Substitutions in a minibinder against a PAS domain protein

The target was a PAS domain S-box protein from Methanomicrobiales, possibly a single domain of it.

Target sequence: MKPKMEGYCEEIINFLPDATFVIDLDGKVIAWNHALENITGVTASQMLGKGNYAYAIPFYGERKPMLSNLILLPDEEIEKRYNHINRDGDTLVVDIFIPSFGKDGTYFWAKASPLYDPGGNVVGAIETIRDITDRVKAENEIKKNCSTFGGDY

Starting binder sequence: SRFRGMTIIELLRYMHQHAKNPEERLQALIEYYRENPDLTPEERAQVIDMAIFYLEALIGDEEEARRIIREILQ

All structures and binding outcomes here were computational predictions, and none was measured.

The first variant, M50I, scored below the starting design. In helix 3 of the binder, Met50 had rested against target Gly61. Isoleucine kept that contact and added target Ile57, but binder Gln46 lost its packing against Gly61. A branched side chain may have fitted this spot less easily than flexible methionine. The starting design remained the parent, the best design so far.

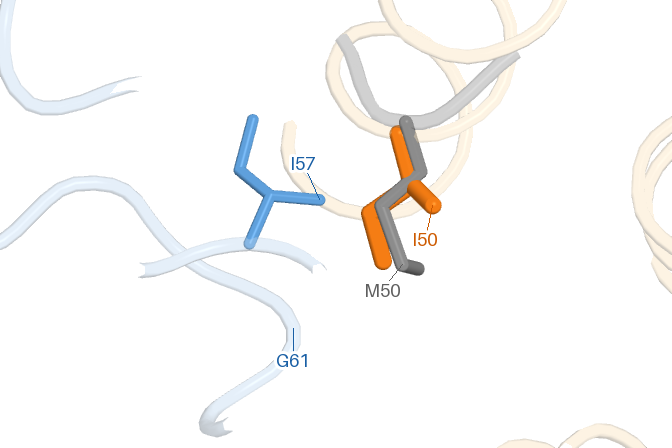
M50I beside target Ile57 and Gly61, with the old side chain gray, the new one orange and target residues blue. Here and below, any dashes link polar atoms that lie close in one sampled model; only those that persist from model to model count as bonds in the text.

I9H was strongly disfavored by the calculation. Binder Ile9, in helix 1, had only grazed target Pro99 and Ser100, whereas histidine lay against Ser100. Elsewhere, binder Phe53 gained contact with target Lys50, and binder Ala57 lost its backbone hydrogen bond to target Gln46. The rigid ring may have shifted the binder's seating.

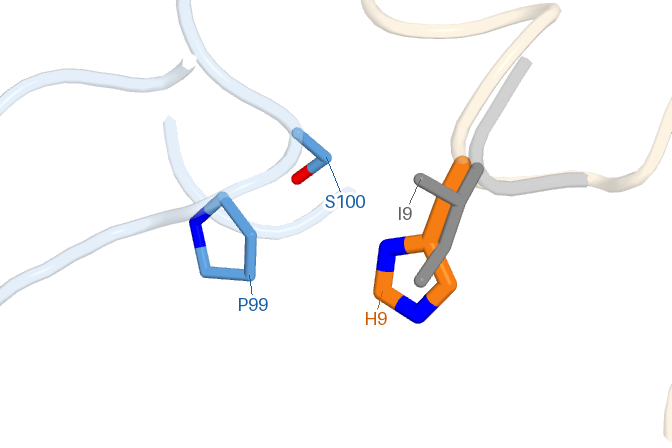
I9H with target Pro99 and Ser100.

Together, R25K, Q46N and F53Y ranked far worse than the parent, and the complex could not be modelled reliably. Binder Arg25 and Gln46 had hydrogen-bonded to the backbone of target Thr40 and Gly61, respectively, while binder Phe53 had nestled among target Met47, Ala54, Ile57 and Pro58. Lysine and asparagine have less reach than the residues they replaced, and tyrosine brings a hydroxyl to a nonpolar patch. Any of these could have been responsible.

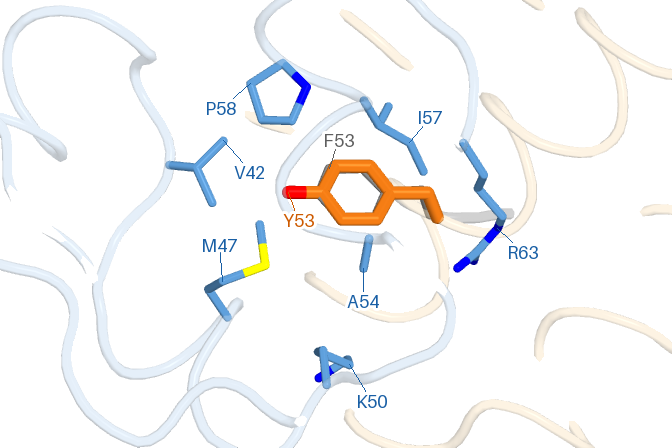
F53Y with target residues including Met47, Ala54, Ile57 and Pro58.

E24A was predicted to be tolerated, with little change in rank. Neither glutamate nor alanine at this helix 2 position held a lasting contact with the target. Binder Asp49 gained some packing against target Arg63, without evident benefit, and the parent was retained.

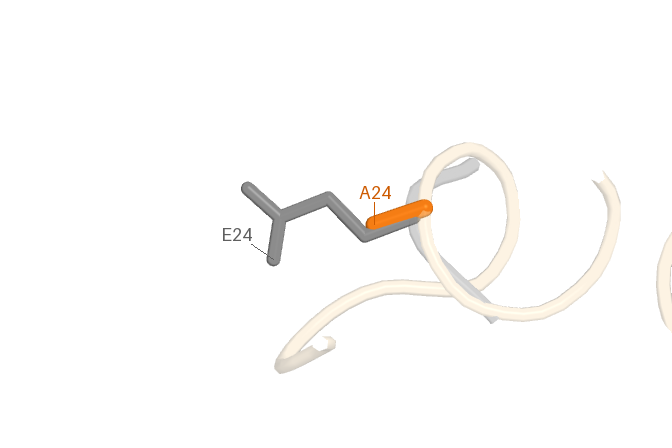
E24A, with no target residue close enough to draw.

I72L scored about level with the parent. It exchanged one hydrophobic isomer for another in binder helix 4, where neither engaged the target, and it was not carried forward.

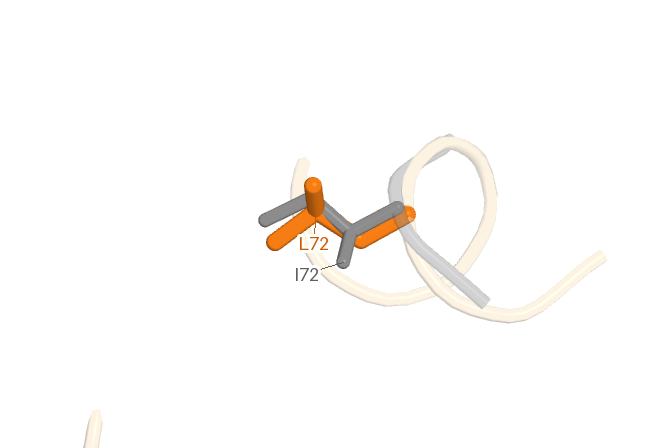
I72L, with no target residue nearby.

The combination of L12V, H16K and M50I was far inferior by the score and gave no dependable binding geometry. Binder Leu12 had touched target Gly61 and Ser100, and binder His16 had lain along target Phe101 and Gly102, hydrogen-bonding to the Gly102 backbone. Shortening the leucine and replacing the ring with a flexible, charged chain may have loosened helix 1 from the target. M50I had already been unfavorable alone, but each substitution's share here was unknown.

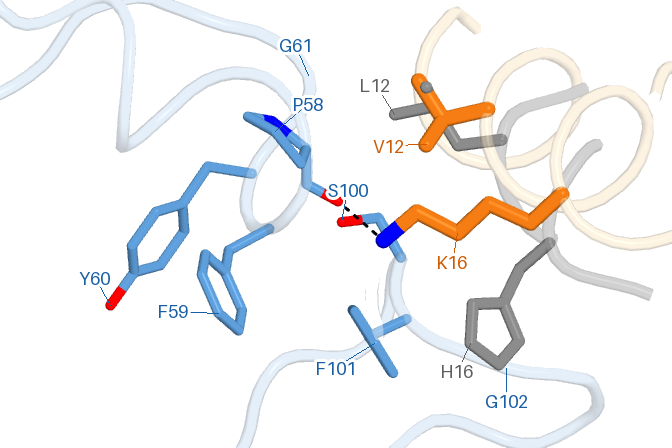
H16K and L12V with target residues including Gly61, Ser100, Phe101 and Gly102.

L12S, R13Y and Q17E together were predicted to be severely damaging, and the binder's placement became uncertain. Binder Arg13 had hydrogen-bonded to the backbone of target Pro99 and leaned on Ser100 and Asp104, while binder Gln17 had met target Lys103. Glutamate might have complemented that lysine, but the variant also gave up leucine's nonpolar bulk and arginine's hydrogen-bond donors, plausibly a greater cost.

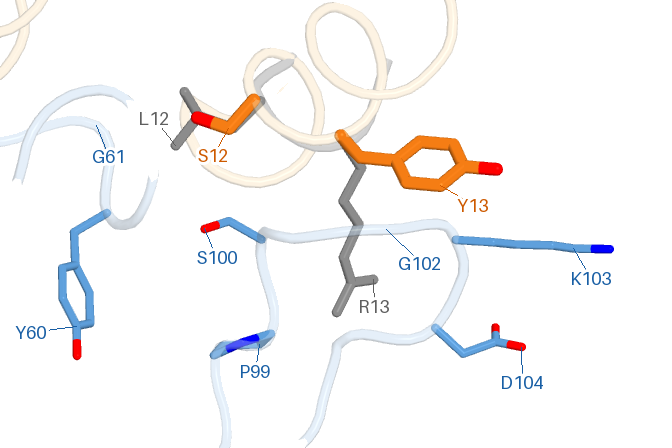
R13Y and L12S with target residues including Gly61, Pro99, Ser100 and Asp104.

A variant with D49E, Y54I and A57N scored far below the parent, again without a trustworthy model of the complex. All three lay in binder helix 3. Asp49 had formed a salt bridge with target Arg63, Tyr54 had skimmed target Val42, Ile57 and Pro58, and Ala57 had sat against target Gln46. A longer acid, a lost ring or a new polar amide could each have disturbed this face.

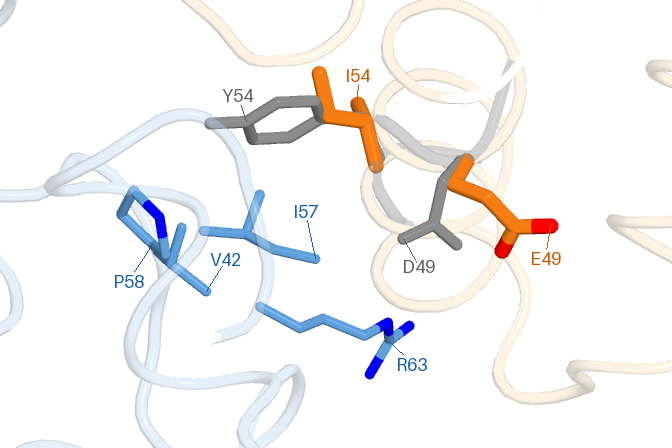
D49E and Y54I laid onto the parent's pose, with target Val42, Ile57, Pro58 and Arg63.

I9V, L26V and A57I together ranked better than the parent. Binder Val9 settled against target Ser100, while position 26 stayed out of contact. The new binder Ile57 lacked alanine's backbone hydrogen bond to target Gln46, but still touched that residue and also reached target Val42. Binder Tyr54 drew closer to target Ile57, although binder Phe53 lost target Pro58 and binder Glu56 lost its salt bridge to target Lys50. Added nonpolar contact may have outweighed these losses, but no substitution could be credited individually. This variant became the parent.

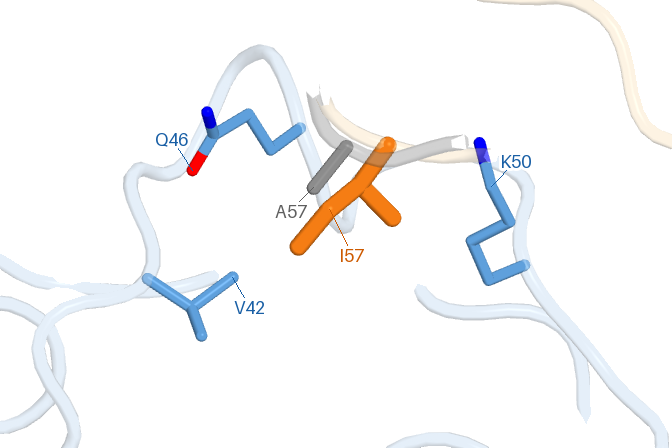
A57I with target Val42, Gln46 and Lys50.

With F53I, the design ranked far worse than its new parent. Binder Phe53 had covered target Met47, Ala54 and Ile57. Isoleucine kept the latter two but lost Met47 and touched target Arg63 instead, and binder Arg66 came near that like-charged residue. Hydrophobicity alone was apparently insufficient: the patch seemed to need the breadth of the aromatic ring.

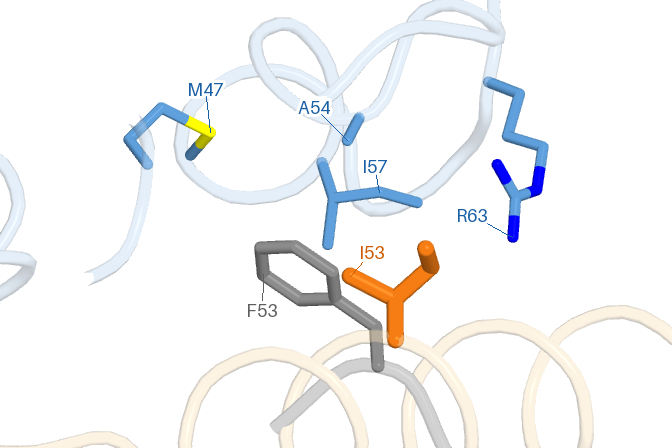
F53I with target Met47, Ala54, Ile57 and Arg63.

V9Q was neither favored nor disfavored by the calculation. Glutamine met target Ser100 as binder Val9 had, so this position accepted a flexible polar chain as well as a small nonpolar one. Histidine's earlier penalty therefore probably reflected something other than polarity alone. Val9 was kept.

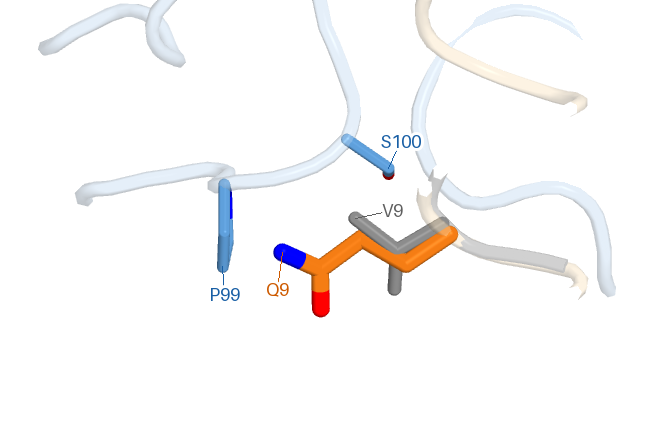
V9Q with target Pro99 and Ser100.

L58V proved superior by the score. Neither leucine nor valine at this helix 3 position of the binder made persistent contact with the target, so the contacts did not explain the gain. The variant became the parent.

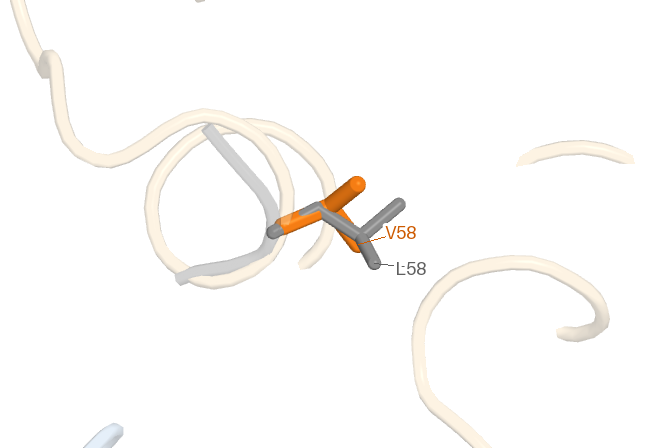
L58V, with no target residue within drawing range.

The calculation strongly disfavored H16W, P22A and D49S in combination. In this parent, binder His16 hydrogen-bonded to the backbone of target Pro58 and Ser100. Tryptophan lost those bonds and spread across target Phe101, Gly102 and Lys103. Binder Ser49 reduced the salt bridge with target Arg63 to a hydrogen bond, and Ala22 lost proline's faint contact with target Gly41 and Gln46. Binder Arg25 also released target Thr40. New contacts elsewhere, including binder Phe53 with target Val42 and Pro58, apparently could not compensate.

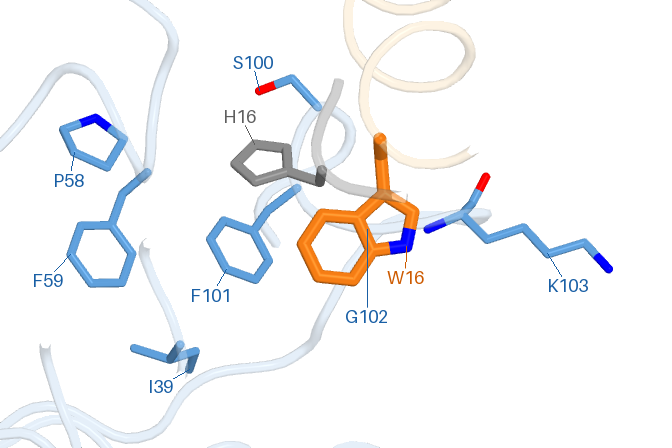
H16W with target residues including Pro58, Ser100, Phe101, Gly102 and Lys103.

L12T, R13S and M50H jointly scored far below the parent. Binder Thr12 kept target Ser100 but no longer reached Gly61. Binder Ser13 hydrogen-bonded to the target backbone at Ser100, Gly102 and Lys103, in place of arginine's bond to Pro99 and its packing along the loop. Binder His50 touched target Ile57 and hydrogen-bonded to the Gly61 backbone. The added bonds may not have repaid the lost packing, since polar groups must shed water to form them.

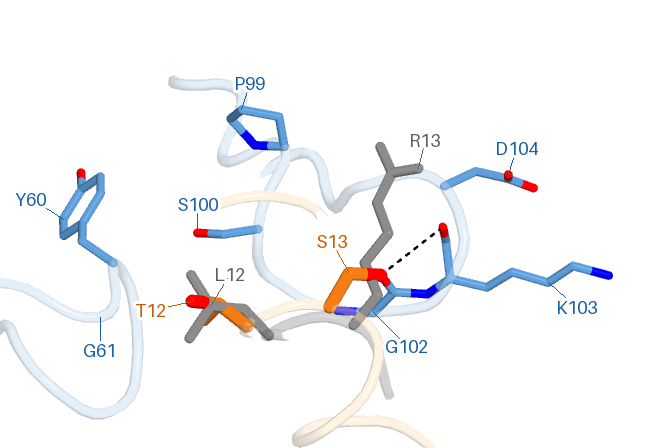
R13S and L12T with target residues including Gly61, Pro99, Ser100, Gly102 and Lys103.

K20Q left the ranking essentially unchanged. Lysine and glutamine in this binder loop both just brushed target Gly41, suggesting that the charge mattered little. The parent stayed as it was.

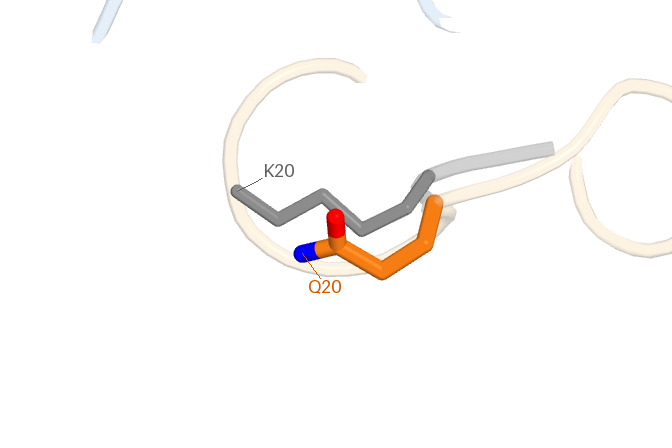
K20Q, with no target residue near enough to show.

H16N, M50I and E63A together were inferior by the score. Binder Asn16 preserved histidine's contact with target Phe101 and its bond to the Ser100 backbone, but lost the bond to Pro58. Binder Ile50 again touched target Ile57 and Gly61, while position 63 in helix 4 remained off the interface. Binder Arg13 and Gln17 also slipped from target Lys103, though Gln17 gained a bond to the Gly102 backbone. Because M50I had been unfavorable alone, the decline could not be assigned to asparagine.

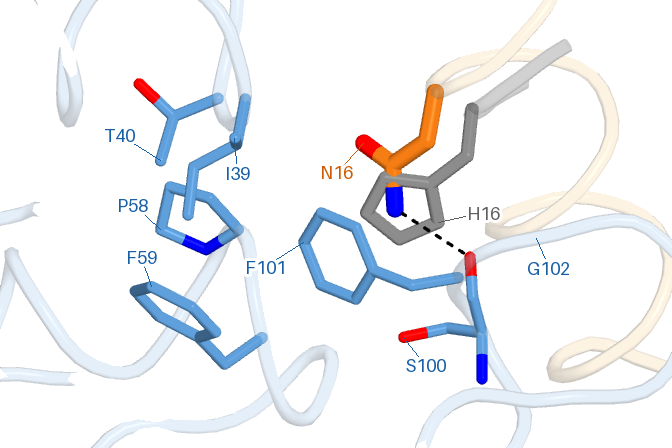
H16N with target residues including Pro58, Ser100 and Phe101.

The best design overall carried I9V, L26V, A57I and L58V. It ranked better than the starting design, and its interface was predicted with confidence.

Final binder sequence: SRFRGMTIVELLRYMHQHAKNPEERVQALIEYYRENPDLTPEERAQVIDMAIFYLEIVIGDEEEARRIIREILQ

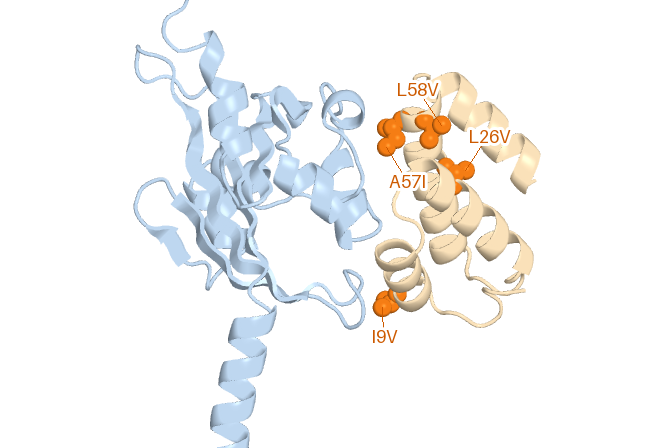
The final complex, with the target pale blue, the binder pale orange and side chains differing from the start as orange spheres.

The predictions favored a binder whose helix 3 offered a broad nonpolar ring, Phe53, to target Met47, Ala54 and Ile57, and a flexible Met50 to target Gly61. Isoleucine was disfavored at both positions when tested alone. A larger hydrophobic side chain at binder position 57, reaching target Val42, and valine at the noncontacting position 58 both accompanied gains, though only the latter was isolated.

Along the target loop from Pro99 to Asp104, the predictions favored retaining the binder's nonpolar Leu12, long hydrogen-bonding Arg13 and compact polar His16. They also supported keeping binder Arg25 and Gln46 for bonds to the target backbone, and Asp49 opposite target Arg63. These six preferences rested on combined substitutions and were less certain. Binder position 9 accepted valine or glutamine but not histidine, and positions 20, 24 and 72 tolerated the changes tried. The modelled trade to avoid was giving up well-fitted packing or established polar bonds merely to add new contacts.